# Editing a minibinder against a sigma-70 factor

The starting design was an 89-residue, four-helix minibinder that laid its first two helices against a helical face of an RNA polymerase sigma-70 factor from unclassified Fulvivirgaceae. Every structure and every effect on binding described here was computed, not measured.

Target sequence: MDNATDERLIIKLKRGKVTAFDSLFRKYSRKLYSFVFSYTGSHEDAEDITQEVFFRVWQNRHNINPELSFNAYIIVIARNLIFNLFRKRLQNNKYATYKRSAANTLNHTEDYIIFSELQQHSNMSVEKLPARCKQIFMLSRENGLSIKEIATQLNISPSTVENQINKALKLIRKDLGAKKMLAVMMIIASL

Starting binder sequence: SAELRRRLVRAAGEMARRLGTAESYAVIVDAYEGFEATDDPEERERLKEEAREELTEIVLEYNSDPGEQAELFAIVQEVLDLVEQIFSQ

This is the structural model for those sequences.
Amino acid sequence: MDNATDERLIIKLKRGKVTAFDSLFRKYSRKLYSFVFSYTGSHEDAEDITQEVFFRVWQNRHNINPELSFNAYIIVIARNLIFNLFRKRLQNNKYATYKRSAANTLNHTEDYIIFSELQQHSNMSVEKLPARCKQIFMLSRENGLSIKEIATQLNISPSTVENQINKALKLIRKDLGAKKMLAVMMIIASL
Amino acid sequence: SAELRRRLVRAAGEMARRLGTAESYAVIVDAYEGFEATDDPEERERLKEEAREELTEIVLEYNSDPGEQAELFAIVQEVLDLVEQIFSQ
């Protein structure tokens, strides 16, 4: 982790230095894109959410804490946007009665029990993935590698990486069923 | 509207990708905030023209191909139109 370099860039960003913003944008935009794609399986969603995150980074630049991880900061924004995207897409089905608010309030006890059960089911579904598919999915989630970095590390094309991530998402959804789709996506987004 | 903001953010991101710099992105966000901070049509026109000049300079600085420049200038116009539309209600 290059937290010391990021801290210096964030300090300059807070002062309105465009070159620092440019450096952070170049360093993180493709990784953030890949992170969002790993949750949504959609290039359109990945583009939209990545760009919205950086829009908010510049808007809120004066309030960013330079002592905290910039990567963690943008991931928090992205996860909230992914969550809202999934919630919006599910409002027209039976998951619309689920009590989780997009305005960000959690019911501690009920929501924790639901998440724990769905986390376990999600982990079991990931364990069922074909080996290559699982490897690529986990590299994106655990190691934060971009699509291009995964492709380079595994000596395969970026389009193969994208296809394997989409295959993983389809298999997880099929294994868990439509009833759990909202909660699975929420758990995936929270990691 | 939320749709207009989404289109603005997408257009800004496309420009940043084509230019290889987030300088244009920062100019666009600042123009958006400037429009948000005032209802005065004369001040909004001044902010728009200032943003156009800055974006034009960035396009010329970061891209030397006339065909690409023409496409980027069209995106500059689209961005400024979107900012106006967002705040014209």

Binder Val9, Tyr25, Ala26, Val29 and Tyr32 covered an aromatic patch formed by target Phe21, Phe54, Phe55 and Trp58. Arginines on binder helix 1 made salt bridges with target Glu44, Glu47, Asp48 and Glu52. At the start of helix 2, binder Ala22 sat against target Phe21, Asp22 and Phe25.

Each mutant was made from, and compared with, the incumbent, the best design up to that point. Residues belong to the binder unless marked as the target's.

## I28G/V29A/Y32L

I28G/V29A/Y32L gave a large predicted loss. Val29 had rested on target Phe55, Trp58 and Gln59, and Tyr32 on target Phe55, while Ile28 had no stable target contact. The mutant could not be placed reliably, so its contacts offered no explanation.

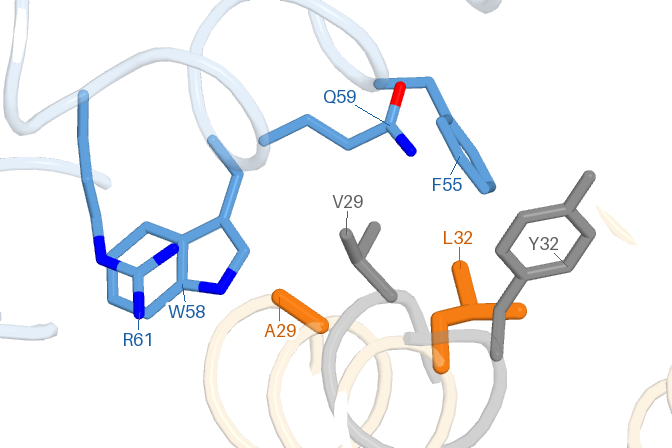
V29A and Y32L overlaid on the earlier pose, with old side chains gray, new ones orange, and target Phe55, Trp58, Gln59 and Arg61 blue. Here and below, any dashes link polar atoms that lie close in one sampled model; a bond that most other predictions lack is treated as absent in the text.

## E23L/Y32L/E57A

E23L/Y32L/E57A was predicted to be very harmful. Glu23 had touched target Val18 and Tyr32 target Phe55, whereas Glu57, on helix 3, lay outside the interface. No dependable binding mode emerged, and the loss could not be assigned to one edit.

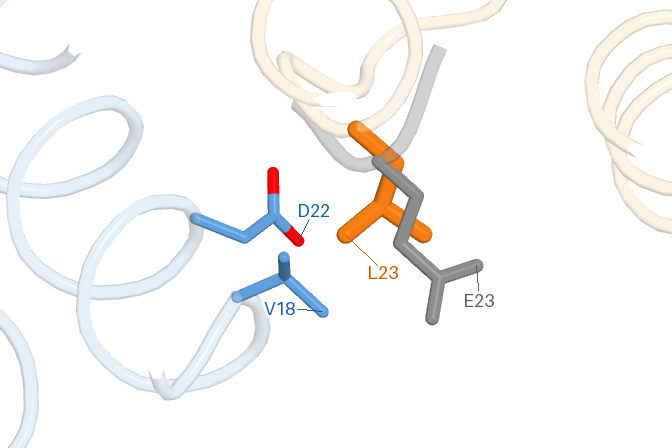
E23L beside target Val18 and Asp22.

## E23L/V29A

With E23L/V29A, predicted affinity fell sharply. The edits removed a charge next to target Val18 and shortened a side chain lying on target Phe55, Trp58 and Gln59. Where the new residues would sit remained uncertain.

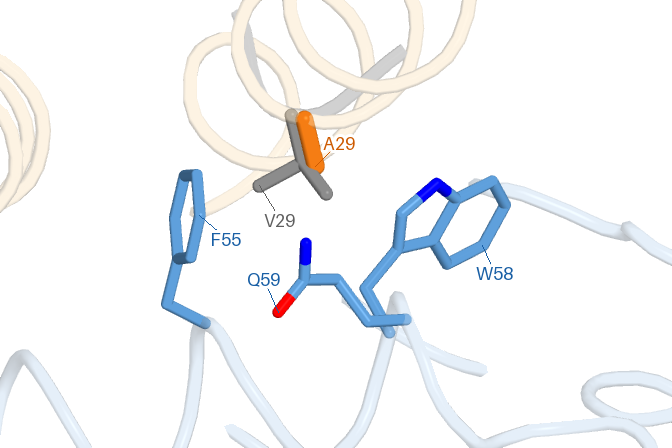
V29A with target Phe55, Trp58 and Gln59.

## I28G/E57A

I28G/E57A brought a large predicted loss and left the binder's placement unresolved. Neither original residue had consistently touched the target, so contacts did not explain the result.

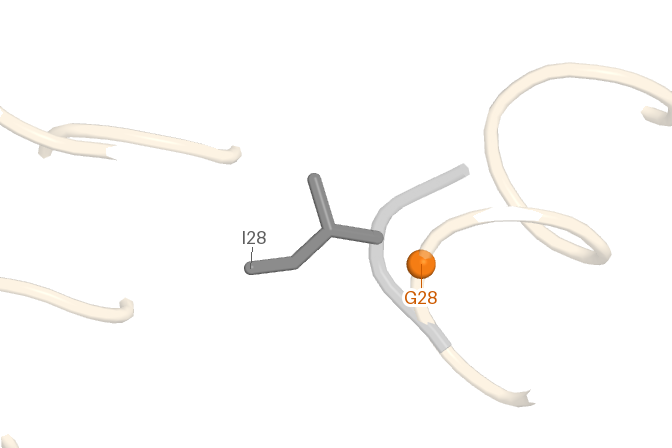
I28G overlaid on the earlier pose, with no target residue near enough to draw.

## V9A/Y32L/E33A

For V9A/Y32L/E33A, predicted affinity fell steeply. Val9 had lain against target Gln51 and Phe55, Tyr32 against target Phe55, and Glu33 against target Gln59. Shrinking them together may have left too little cover around that phenylalanine, though there was no trustworthy complex to confirm it.

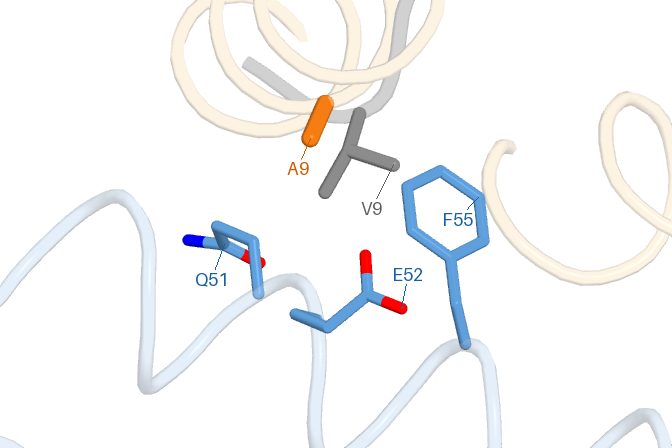
V9A near target Gln51, Glu52 and Phe55.

## A22G/I28G/V29A

A22G/I28G/V29A gave a large predicted gain and became the incumbent. Gly22 gave up alanine's packing against target Phe21, Asp22 and Phe25 but kept the backbone hydrogen bond to target Asp22. Gly28 now grazed target Phe55, and Ala29 held on to target Phe55 and Trp58 while leaving target Gln59.

Elsewhere, Leu8 reached target Phe55, Arg6 left target Asp48, and Tyr25 lost its hydrogen bonds to the target backbone. Glu14 and Glu23 came near the like charges of target Glu47 and Asp22, respectively.

Smaller residues along helix 2 plausibly let the binder settle differently on the aromatic patch. I28G and V29A had both appeared in losing mutants, so their effect seemed to depend on the accompanying edits.

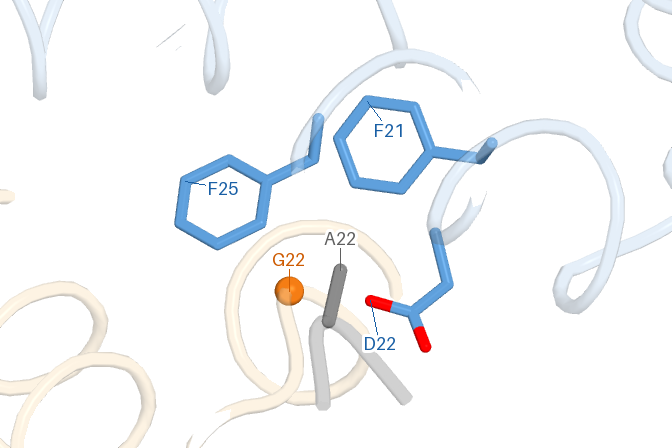
A22G with target Phe21, Asp22 and Phe25.

## E23L/L60E

E23L/L60E was predicted to be harmless but no improvement, and the incumbent stayed. Leu23 kept the contact with target Val18 and replaced a like-charge approach to target Asp22 with packing. Arg17 gained a salt bridge to target Glu47, and Ala26 met target Phe21. Position 60 stayed out of the interface. The apparently better chemistry brought no net benefit.

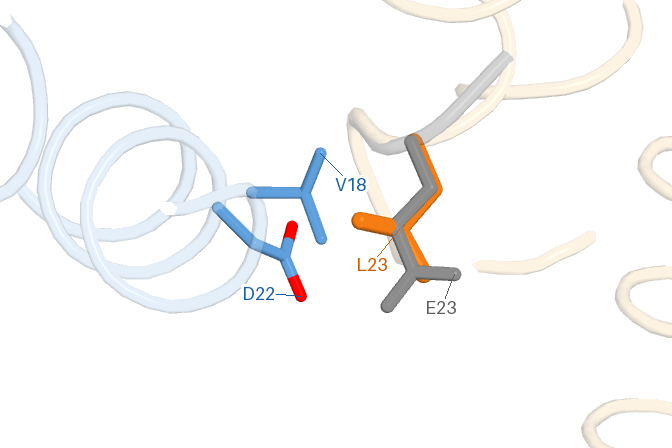
E23L next to target Val18 and Asp22.

## V9I/T21I/D30Q

V9I/T21I/D30Q produced a large predicted loss, with no reliable bound arrangement. Thr21 had hydrogen-bonded to target Asp22, which an isoleucine side chain cannot do. Asp30 had engaged target Trp58 and formed a salt bridge with target Arg61, for which glutamine lacks the charge. Either change, or extra bulk at position 9 beside target Gln51 and Phe55, could have been responsible.

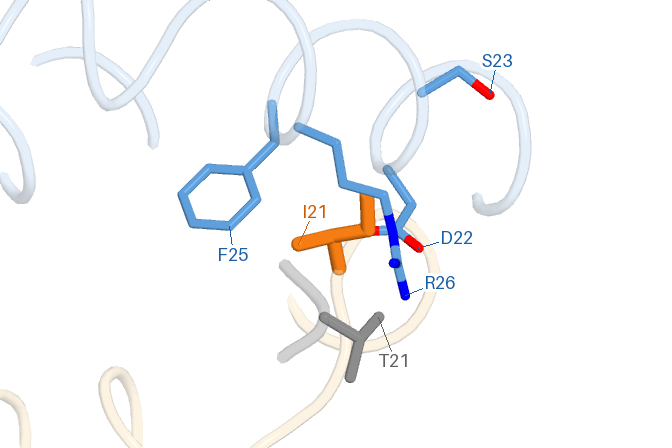
T21I overlaid on the earlier pose, with target Asp22, Ser23, Phe25 and Arg26.

## Y32L/F73M

With Y32L/F73M, predicted affinity rose, and this mutant became the incumbent. Tyr32 had by now only brushed target Gln59, whereas Leu32 lay against target Phe55, a good partner for an aliphatic side chain. Ala29 lost touch with target Trp58, and Glu33 with target Gln59. Position 73, on helix 4, had no lasting target contact before or after.

Leucine may have suited the remodelled helix 2 better than the original one, where it had featured only in losses. Its effect was not separated from that of F73M.

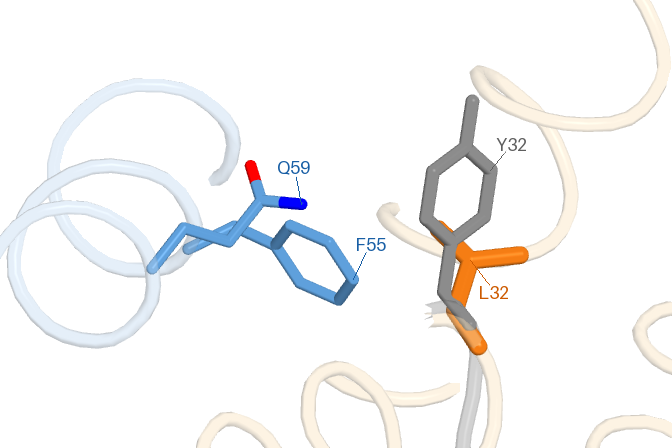
Y32L beside target Phe55 and Gln59.

## E33S/Q85E

E33S/Q85E was predicted to be harmful. Neither original residue held a stable target contact. Ser33 lightly touched target Gln59, Glu85 remained off the interface, and Ala29 regained target Trp58. These small changes did not account for the loss.

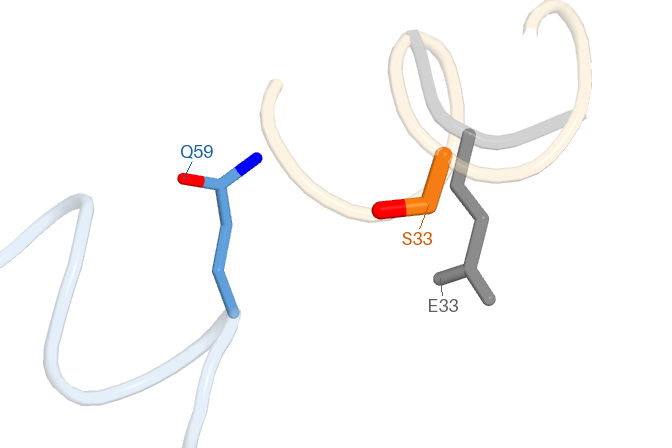
E33S with target Gln59.

## A29W/Y62L

A29W/Y62L led to a large predicted loss. Ala29 had sat directly on target Phe55, and Tyr62 had skimmed target Asp22 and Arg26. Tryptophan was probably too bulky for so close an approach, but the mutant's placement was uncertain and Y62L may have contributed.

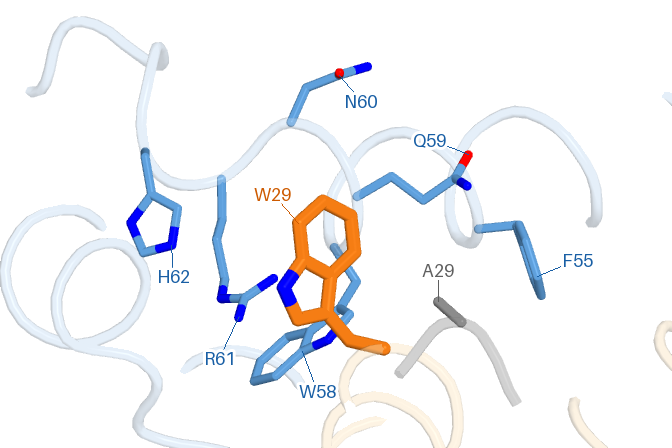
A29W overlaid on the earlier pose, among target residues including Phe55, Trp58 and Gln59.

## R5Q/D30S

Under R5Q/D30S, predicted affinity fell a long way. Arg5 had made a salt bridge with target Glu52, leaned on target Phe55 and hydrogen-bonded to target Gln59. Asp30 had both packed against and hydrogen-bonded to target Trp58. Shorter, neutral replacements may have been unable to maintain these interactions, and no convincing complex was obtained.

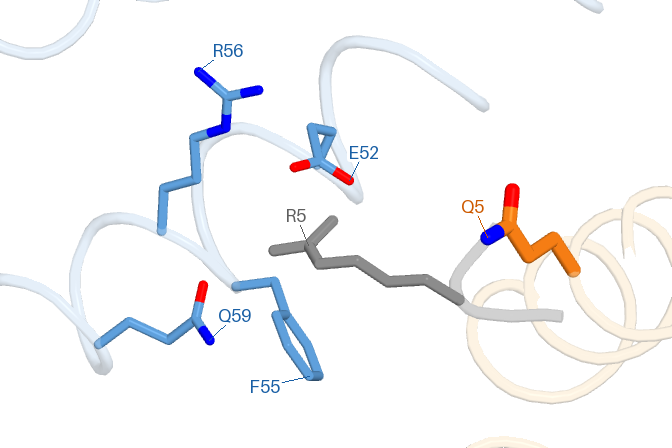
R5Q overlaid on the earlier pose, with target Glu52, Phe55, Arg56 and Gln59.

## R5A/L32V

R5A/L32V was predicted to be very harmful, leaving no well-defined binding mode. Alanine lacks the charge and reach that Arg5 had used at target Glu52 and Gln59, and both edits shortened side chains resting on target Phe55. The two losses involving Arg5 suggested that it mattered, although it was never changed alone.

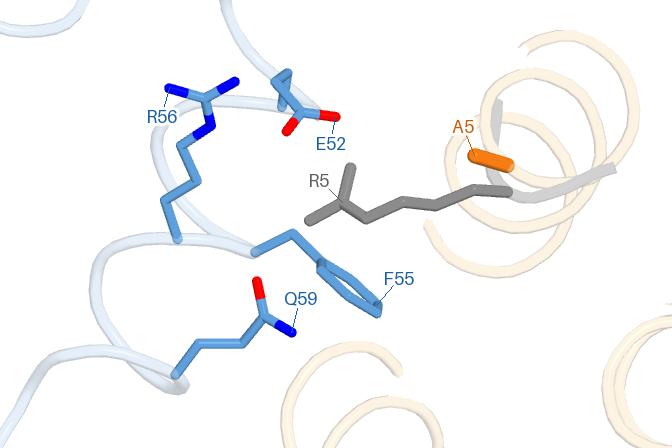
R5A overlaid on the earlier pose, near target Glu52, Phe55, Arg56 and Gln59.

## V9N/Y25F

V9N/Y25F resulted in a large predicted loss and could not be positioned with confidence. Val9 had fitted against target Gln51, Glu52 and Phe55, and Tyr25 among target Phe21, Phe25, Gln51, Phe54 and Phe55. A polar asparagine may have suited this packing site poorly, or the tyrosine hydroxyl may have been needed.

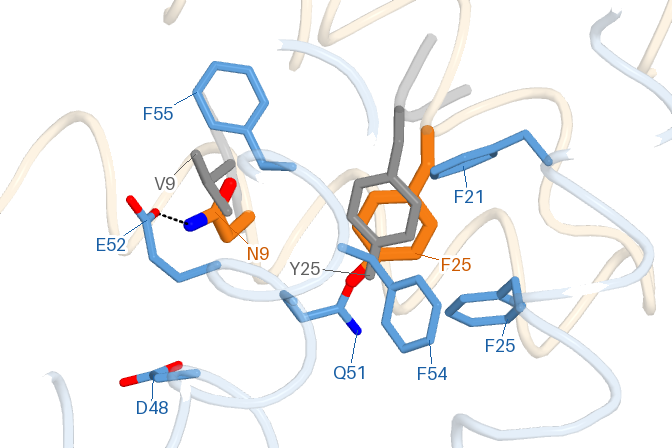
Y25F and V9N with target Phe21, Phe25, Asp48, Gln51, Glu52, Phe54 and Phe55.

## G28I/A29V/L32Y

G28I/A29V/L32Y restored three starting residues, and predicted affinity fell sharply. Ile28 grazed target Phe55 as glycine had, and Val29 extended from target Phe55 to target Trp58 and Gln59. Tyr32 traded leucine's packing on target Phe55 for a faint touch on target Gln59, and Asp30 stopped packing against target Trp58. Salt bridges from Arg10 to target Glu44 and from Arg17 to target Glu47 returned but did not compensate.

Gly22 and Met73 were still present, so they could not sustain the incumbent's predicted affinity by themselves.

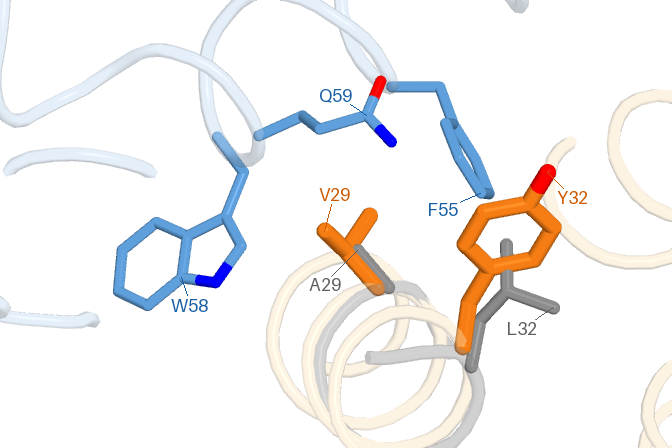
A29V and L32Y beside target Phe55, Trp58 and Gln59.

## A31L/Q69R/A74E

A31L/Q69R/A74E left predicted affinity essentially unchanged and was not carried forward. None of these positions engaged the target steadily before or after, which probably explained the tolerance. Ala29 regained contact with target Trp58 without evident benefit.

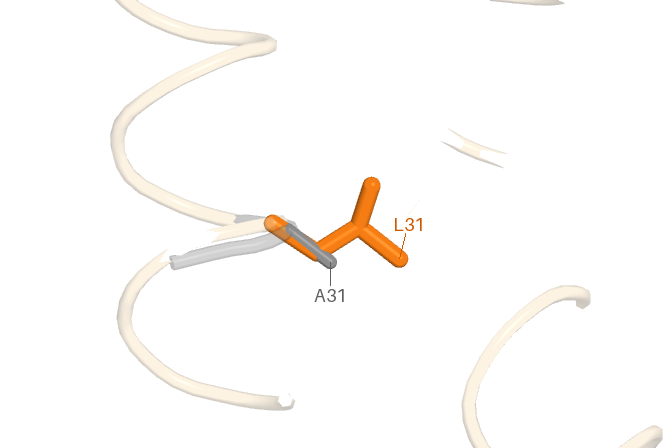
A31L, with no target residue close enough to show.

## L8R/G22M

L8R/G22M gave a large predicted loss, and the bound geometry became uncertain. Leu8 had rested on target Phe55, and the Gly22 backbone had hydrogen-bonded to target Asp22. Likely causes were a charge introduced at the aromatic patch, a long side chain where the backbone approached closely, or both.

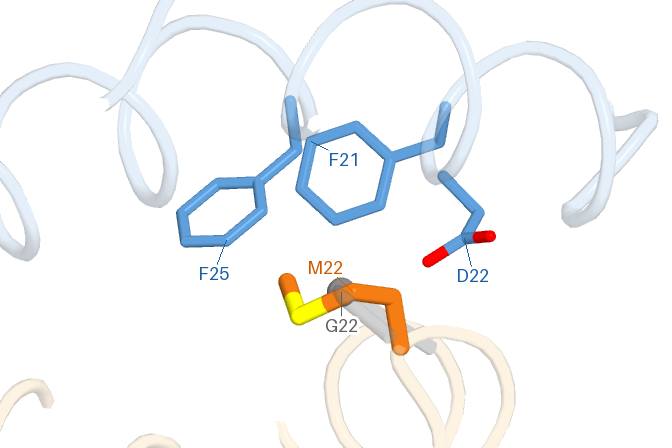
G22M near target Phe21, Asp22 and Phe25.

## The final design: A22G/I28G/V29A/Y32L/F73M

The best design combined A22G/I28G/V29A with Y32L/F73M. It showed a large predicted gain over the start and a confidently modelled interface.

Final binder sequence: SAELRRRLVRAAGEMARRLGTGESYAVGADALEGFEATDDPEERERLKEEAREELTEIVLEYNSDPGEQAELMAIVQEVLDLVEQIFSQ

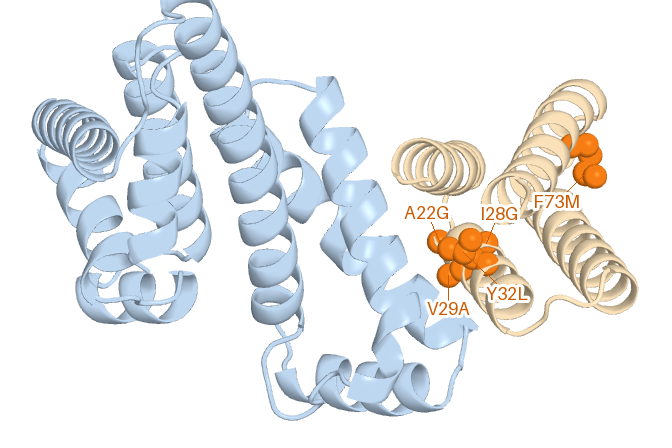
The whole final complex, with the target pale blue, the binder pale orange and side chains that differ from the start as orange spheres.

The predictions favored a close hydrophobic fit around target Phe55, supplied by Leu8, Val9, Tyr25, Ala29 and Leu32, with the Tyr25 ring also spanning the neighboring target phenylalanines. They favored small residues at positions 22, 28 and 29 as a combination. Around this core, the preferred design kept long, positive Arg5 and Arg10 against target Glu52 and Asp48, hydrogen bonds from Thr21 and the Gly22 backbone to target Asp22, and Asp30 as a hydrogen-bond partner for target Trp58.

Although no edit was tested alone, the predictions argued against bulk at positions 22 and 29, polar or charged residues at 8 and 9, and replacing Arg5 or Asp30. Extra salt bridges at the rim did not make up for a poorer fit on the aromatic patch.